Researcher: The binder covers a surface on a DUF402 domain-containing protein formed by a helix near the C-terminus, the tail after it, and neighbouring strands and loops.

The target sequence is: MNKLLTSKIEIIERKIRYNSTIVDHNCLLLEKQSQSIVLFHEVQYSFTMTANDTKLTIPKGSYTIAYYWRDRPYNLYVWRDIKGKYLGSYFNIVKNTQIKDEVVSFEDLIIDIMVLPNGEYFILDEDELPEPLGNFEGGYVKKALYELKEIIQKELPPIVLETARVRRK

The starting 66-residue minibinder is: MEDANSEEWKLLSILLSLIEYARDNGLSIEKFRKAIEEIQAKHPKFRIYMKQVDEDDIMISIEDLN

In silico complex, binder last:
């Protein structure tokens, strides 16, 4: 078992899709601050994401360390396999993140970013937008994507490293 | 879209490889520390920290000194 986990407190992740459907996920609390929260959940089923010719597979038994911020237009998943190997990261572009006692909720804005272990990243689902990116949500999503370029380059590596643990003998 | 070719990503890749190697081979804390020192010498724009978090766990973090 990954020694990063010390909490048994359950928090619901509530994703409100753009079509208003709701997806709930039962998670464990890792850390909570006034403006942010970190959750954990185990990947129940293998899945593969594809961008162009690039694939990222997250096997069953992998785990997610998920970061949510009240004041940012995104949240972040860091995936590691059952042995703790970094598999990749994923940003959801969101609005209205609410951190409450038993629920973290957000509105998903269609666009996601897949980040490979080598730091290459791909914008997903742009073809699903109901209007051009520059106009979608009044340009909010485009602005968020611009900010994420710097975040991926500078802030993501320290975060990924923080989720790693080195077992001492 | 532009690739993440930052010095942070290069350093992250090296550190993750070392951590994985240490887990797989049971590397002693002394040998692990020496490996970190060698990496640190090659990446002067960053400060690499080792902190014992638990009896069996060591956390690695980096700070951009710029």
């Amino acid at each position: 078992m990954n020694k990063l986990l010390t909490s048994k407190i359950e928090i619901i992740e509530r994703k409100i899709r753009y079509n208003s459907t709701i997806v709930d996920h039962n998670c464990l609390l890792l850390e909570k601050q006034s403006q942010s929260i970190v959750l954990f959940h185990e990947v129940q089923y293998s899945f593969t994401m594809t961008a162009n010719d690039t694939k990222l597979t997250i096997p069953k038994g992998s785990y997610t360390i998920a970061y949510y911020w009240r004041d940012r237009p995104y949240n972040l998943y860091v995936w590691r396999d059952i042995k703790g190997k970094y598999l990749g990261s994923y940003f959801n572009i969101v609005k209205n993140t609410q951190i409450k006692d038993e629920v973290v909720s957000f509105e998903d804005l269609i666009i996601d970013i897949m980040v490979l272990p080598n730091g290459e990243y791909f914008i997903l689902d742009e073809d699903e937008l109901p209007e051009p990116l520059g106009n979608f949500e009044g340009g909010y999503v485009k602005k968020a994507l611009y900010e994420l370029k710097e975040i991926i380059q500078k802030e993501l590596p320290p975060i990924v490293l923080e989720t790693a643990r080195v077992r001492r003998k | 879209m532009e690739d993440a070719n930052s010095e942070e990503w290069k350093l992250l890749s090296i550190l993750l490889s070392l951590i994985e190697y240490a887990r797989d081979n049971g590397l002693s804390i002394e040998k692990f520390r020496k490996a970190i020192e060698e990496i640190q010498a090659k990446h002067p724009k960053f400060r690499i920290y080792m902190k014992q978090v638990d009896e069996d766990d060591i956390m690695i973090s980096i700070e951009d000194l710029n």

How do they meet?

Modeller: Every structure and outcome here is a model's prediction, untested by experiment. The binder's first helix lies along the target's helix, and its second strand pairs with the tail. Each design is compared with the template, the best design so far.

Researcher: What happens with asparagine 5 to serine and leucine 12 to phenylalanine?

Modeller: That design ranks far lower. Asn5, in the binder's opening loop, only grazes target Gln153, while Leu12, in the first helix, rests on target Pro157, Val160 and Leu161. A bulkier ring might crowd that hydrophobic patch, but no reliable pose emerges to show it.

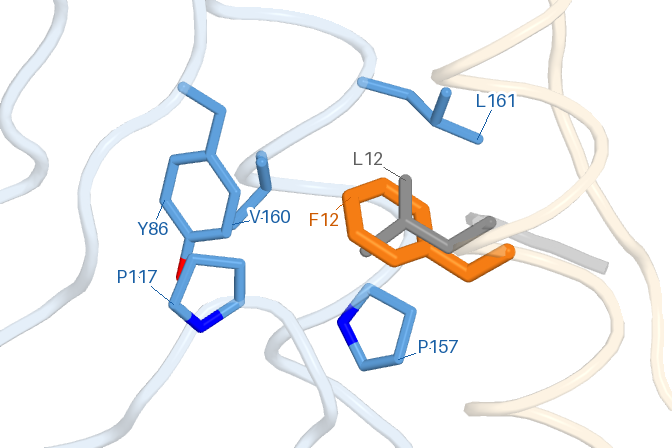
Leucine 12 to phenylalanine near target Pro157, Val160 and Leu161, with the old side chain gray, the new orange and target residues blue. The close-ups each come from a single predicted structure, whose polar contacts are dashed; the description keeps to bonds found in a majority of the models.

Researcher: And leucine 12 to asparagine alone?

Modeller: It is predicted to destabilize the complex, and the binder's placement becomes uncertain. Asparagine is close to leucine in size but polar, so this patch probably needs a hydrophobic partner.

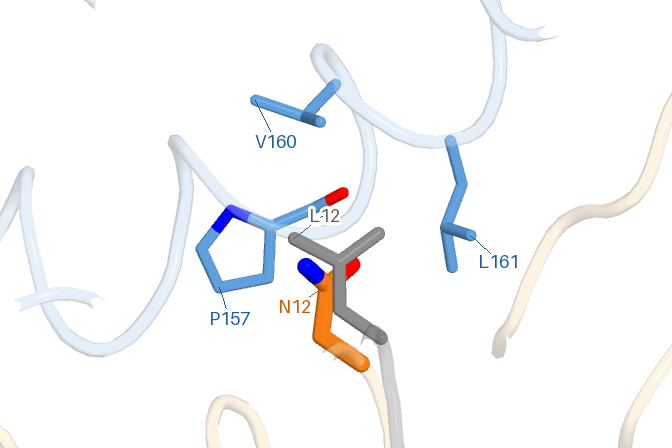
Leucine 12 to asparagine beside target Pro157, Val160 and Leu161.

Researcher: What about asparagine 5 to histidine with glutamate 20 to methionine?

Modeller: Together they rank much lower. Glu20, in the binder's first helix, lies against target Lys85, and methionine removes a complementary charge. With no dependable pose, neither mutation can be singled out.

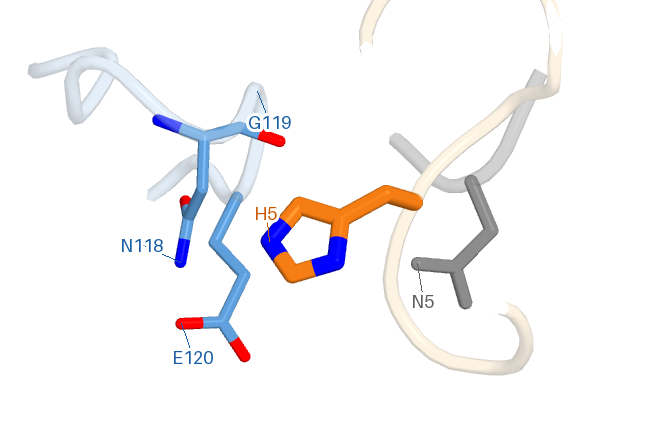
Asparagine 5 to histidine near target Asn118, Gly119 and Glu120.

Researcher: Tryptophan 9 to histidine, plus isoleucine 58 to tyrosine?

Modeller: The pair is predicted to destabilize the complex greatly. Trp9, in the first helix, nestles among target Tyr86, Val115, Asn118, Gly119, Gln153, Leu156 and Pro157, and hydrogen-bonds to Ile152's backbone. Ile58, in the second strand, pairs with target Val166. Histidine may underfill one site or tyrosine overfill the other; the pose is unresolved.

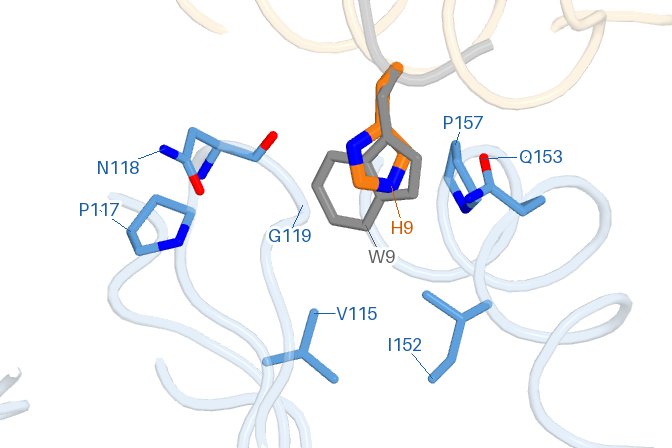
Tryptophan 9 to histidine, overlaid on the template's pose, near target Val115, Ile152 and Pro157.

Researcher: How do glutamate 2 to serine and glutamate 20 to isoleucine fare?

Modeller: They rank far lower, without a trustworthy pose. Glu2, in the opening loop, merely brushes target Tyr121. The charge beside target Lys85 disappears again, and isoleucine suits helices less well, but the cause remains open.

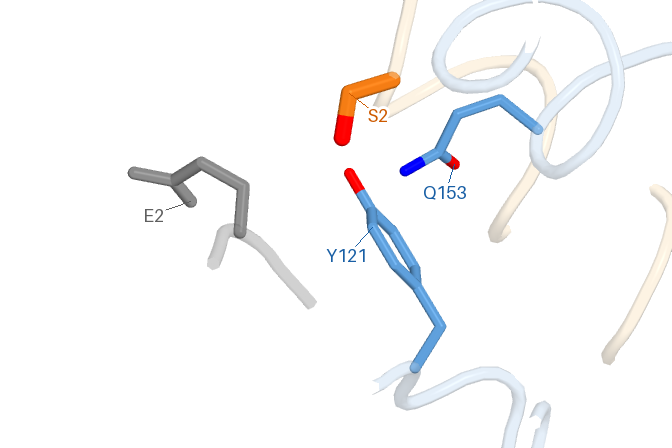
Glutamate 2 to serine, overlaid on the template's pose, near target Tyr121 and Gln153.

Researcher: Suppose leucine 12 to phenylalanine comes with arginine 23 to phenylalanine?

Modeller: A large destabilization is predicted. Arg23, in the first helix, hydrogen-bonds to the backbone of target Lys83 and Arg165, which phenylalanine's ring cannot do. Leu12's patch changes too, and the uncertain pose separates neither effect.

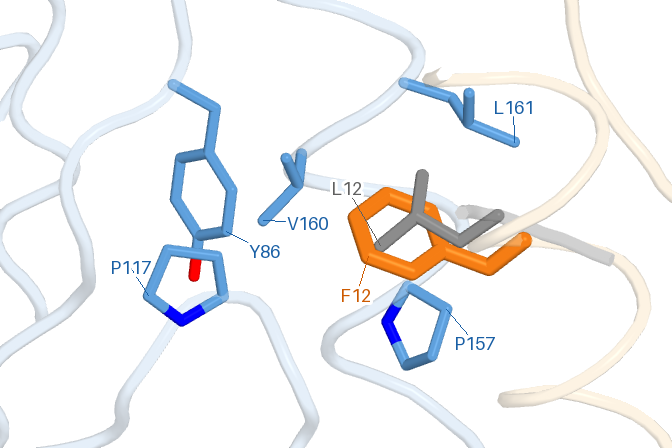
Leucine 12 to phenylalanine near target Tyr86, Pro157 and Leu161.

Researcher: And leucine 12 to arginine with leucine 15 to alanine?

Modeller: This design ranks far lower, with no settled pose. Both leucines cover target Leu161 from successive helical turns. Adding charge while removing bulk plausibly spoils that hydrophobic cover.

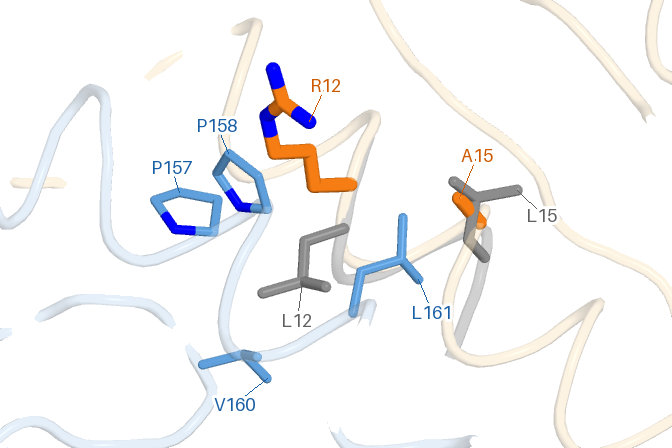
Leucine 12 to arginine and leucine 15 to alanine near target Pro157, Val160 and Leu161.

Researcher: What about glutamate 8 to asparagine with leucine 12 to phenylalanine?

Modeller: It ranks lower. In the first helix, neutral Asn8 forfeits Glu8's salt bridge to target Lys154. Phe12 keeps leucine's partners and reaches target Tyr86, while Trp9 loses Tyr86. The ring can fit, then, but may compete with the tryptophan.

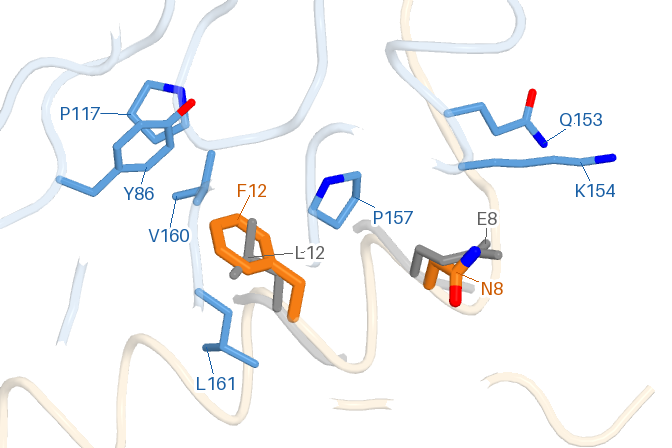
Glutamate 8 to asparagine and leucine 12 to phenylalanine near target Tyr86, Lys154 and Pro157.

Researcher: Glutamate 20 to lysine and serine 61 to asparagine?

Modeller: They are predicted to destabilize the complex severely, leaving its arrangement unclear. Lys20 could repel target Lys85, although the second strand's Ser61, which skims target Leu161, changes as well.

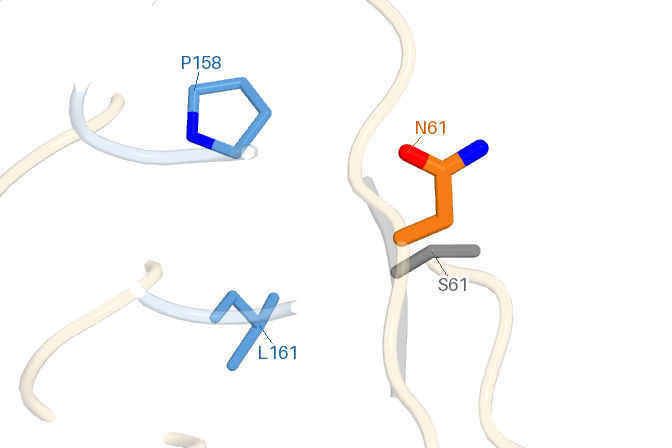
Serine 61 to asparagine, overlaid on the template's pose, near target Pro158 and Leu161.

Researcher: How about glycine 26 to glutamine with methionine 59 to arginine?

Modeller: That design ranks higher and becomes the template. Gln26, in a loop, stays at the fringe, near target Arg168 and Lys169. In the second strand, Met59 grazed target Glu162, whereas Arg59 lies against target Arg165 despite their like charges. Binder Glu2 gains backbone pairing with Tyr121, and Ile58 loses its packing against Arg168. These contacts offer no clear explanation.

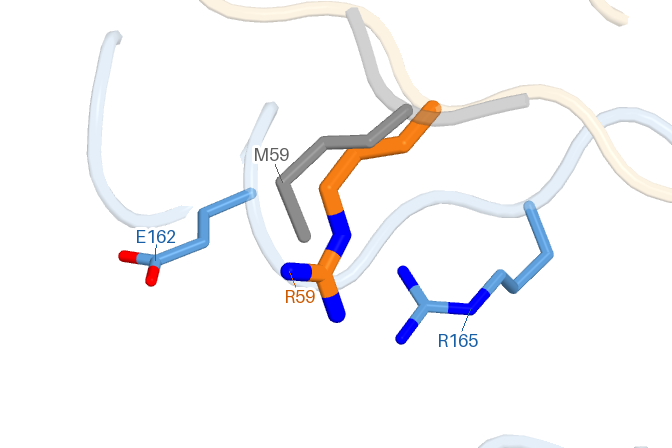
Methionine 59 to arginine near target Glu162 and Arg165.

Researcher: And arginine 23 to glutamate?

Modeller: The mutation is predicted to stabilize the complex and is carried forward. In this template, Arg23 only brushes target Lys83, Arg167 and Arg168, all positive. Glu23 forms a salt bridge with Arg168, so attraction probably replaces repulsion, although binder Ala4 loses a backbone bond to Gly119.

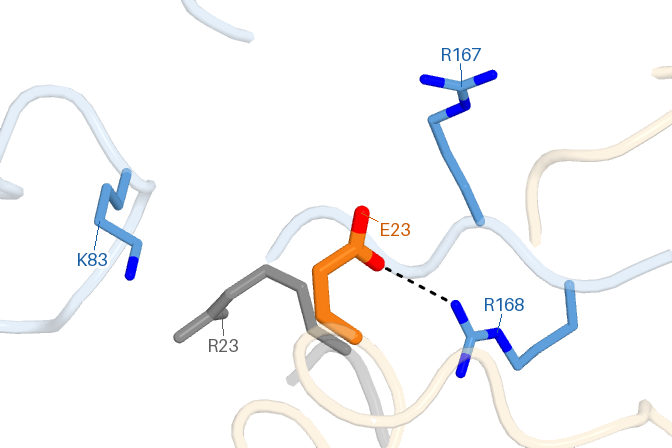
Arginine 23 to glutamate near target Lys83, Arg167 and Arg168.

Researcher: What follows from aspartate 56 to valine and isoleucine 60 to methionine?

Modeller: The design ranks much lower. Loop residue 56 switches its backbone bonding from target Arg168 to target Asn2, while Met60, in the second strand, retains target Leu161. Binder Ile19 and Phe32 lose Val166, and Ile29 loses Arg168. The hold on the tail seems to loosen, despite a new salt bridge between binder Asp64 and target Lys154.

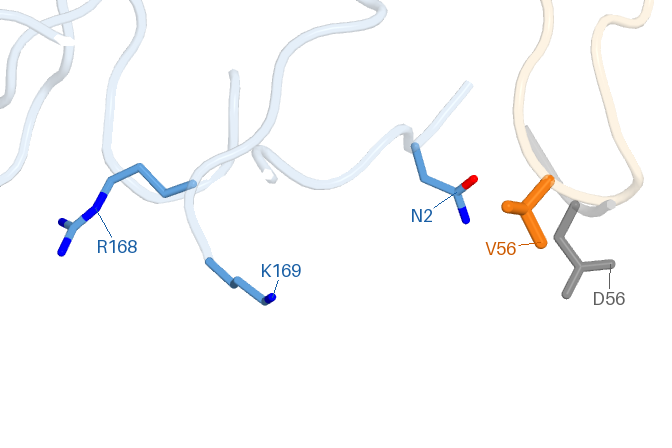
Aspartate 56 to valine near target Asn2, Arg168 and Lys169.

Researcher: Aspartate 3 to glutamate, with isoleucine 58 to valine?

Modeller: It ranks about level, so the template stays. Val58 preserves the pairing with target Val166 and contact with Arg168. In the opening loop, Glu3 eases away from negative target Glu120 but loses the backbone bond to Gln153. Binder Glu2 gains a salt bridge to Lys149 while Trp9 loses Tyr86, so gains and losses may cancel.

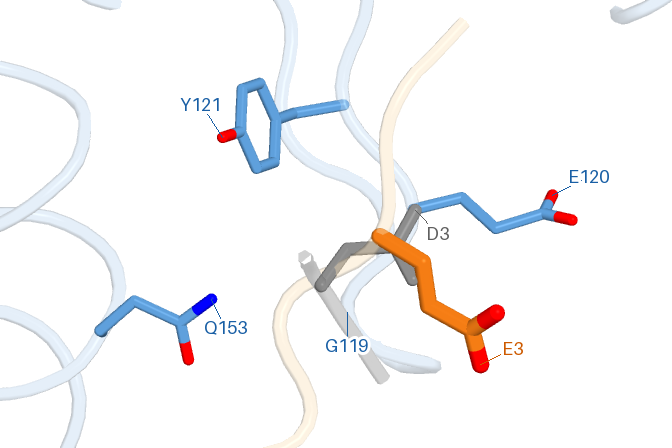
Aspartate 3 to glutamate near target Glu120, Tyr121 and Gln153.

Researcher: What does glutamate 23 to tryptophan do?

Modeller: It is predicted to destabilize the complex. The ring leans on target Arg167, but the salt bridge to Arg168 goes, as do the contacts of binder Ile29 and Asp56 with that arginine. Negative charge appears more useful here than bulk.

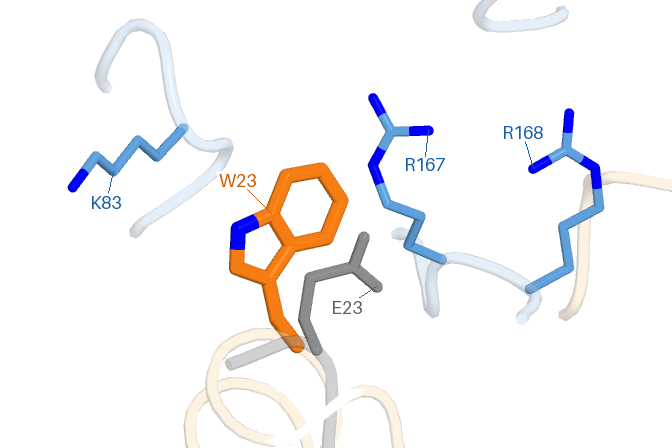
Glutamate 23 to tryptophan near target Lys83, Arg167 and Arg168.

Researcher: And glutamate 2 to leucine with isoleucine 19 to valine?

Modeller: These rank lower. Leu2 gains packing and backbone bonding with target Tyr121, and the smaller Val19, in the first helix, still meets target Val166. However, binder Asp3 loses its bond to Gln153 and Trp9 loses Tyr86. Extra terminal contact may not repay those changes.

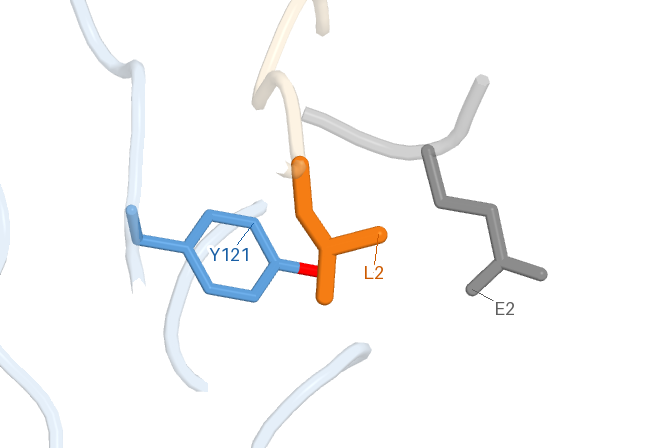
Glutamate 2 to leucine beside target Tyr121, with the old binder overlaid on the new pose.

Researcher: Glutamate 20 to tyrosine and aspartate 24 to threonine?

Modeller: A strong destabilization is predicted. Tyr20 presses against target Lys85, which Glu20 only grazes in this template, and Thr24, a turn further along, loses Asp24's faint contact with target Lys83. Removing acids beside lysines may be costly, though such light contacts hardly explain the size of the drop.

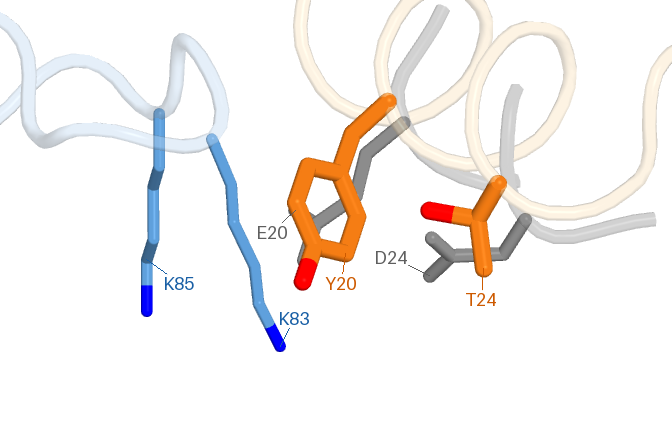
Glutamate 20 to tyrosine and aspartate 24 to threonine near target Lys83 and Lys85.

Researcher: What about leucine 16 to glutamate with valine 53 to leucine?

Modeller: This design ranks higher and is the new template. In the first helix, Leu16's packing against target Tyr86 gives way to a salt bridge from Glu16 to target Arg80. In the first strand, Leu53 just reaches target Lys3, where valine had no steady contact. The bridge is the likelier contributor, but neither mutation appears alone.

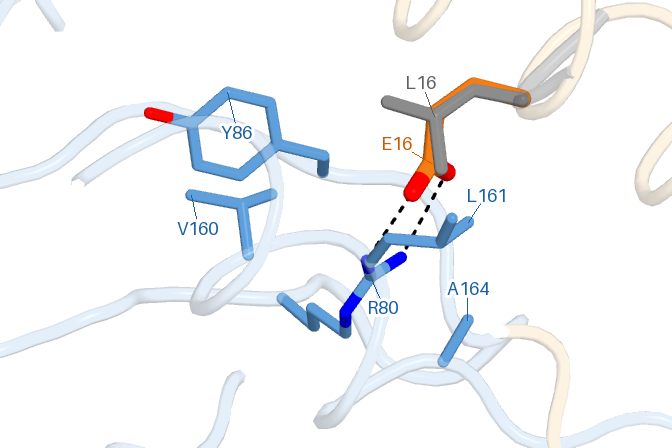
Leucine 16 to glutamate near target Arg80 and Tyr86.

Researcher: And tryptophan 9 to leucine?

Modeller: On its own, it is predicted to destabilize the complex sharply, and no reliable pose remains. Leucine is hydrophobic, but lacks the broad ring spanning target Tyr86, Pro117 and Leu156, and the ring NH that can bond to Ile152's backbone. Size and shape probably matter here, as the histidine design also suggests.

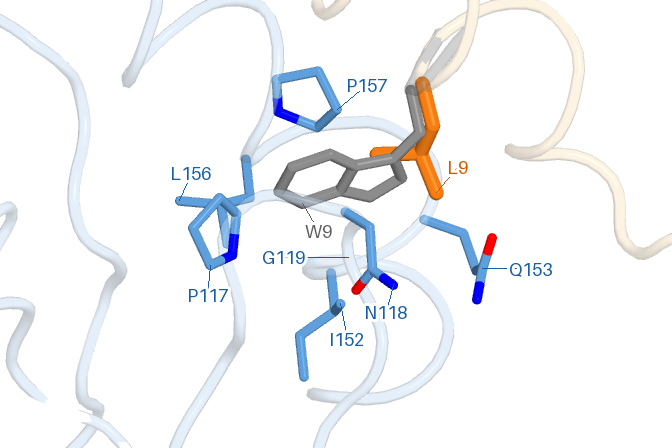
Tryptophan 9 to leucine, overlaid on the template's pose, near target Pro117, Ile152 and Leu156.

Researcher: Which design is best overall?

Modeller: The one carrying Glu16, Glu23, Gln26, Leu53 and Arg59. It ranks far higher than the start, with a confidently predicted interface.

Its sequence is: MEDANSEEWKLLSILESLIEYAEDNQLSIEKFRKAIEEIQAKHPKFRIYMKQLDEDDIRISIEDLN

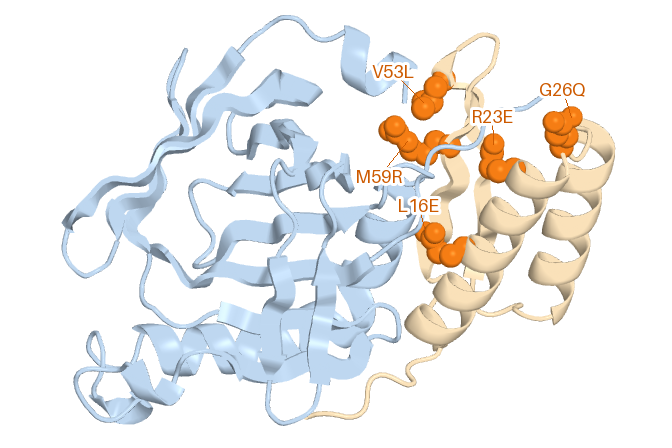
The final complex, with the target pale blue, the binder pale orange and side chains that differ from the start as orange spheres.

Researcher: So what does this target want from a binder?

Modeller: The predictions favor tryptophan at binder position 9, filling the site around target Tyr86 and Leu156, and leucine at 12 against Pro157, Val160 and Leu161. Binder Leu15, Ile60 and Ile62 extend that hydrophobic cover. Along the target's tail, the favored designs keep backbone pairing through Asp56 and Ile58, with Ile19 and Phe32 against Val166. Valine seems tolerable at 58.

They also favor acids facing the target's basic rim. Glu16 reaches Arg80, and glutamate is the preferred residue tried at 23, although its bridge to Arg168 does not persist in the final model. Every design replacing Glu20 ranks far lower, though always with another mutation present. The predictions argue against shrinking Trp9, making position 12 polar, or trading those acids for bulky neutral side chains.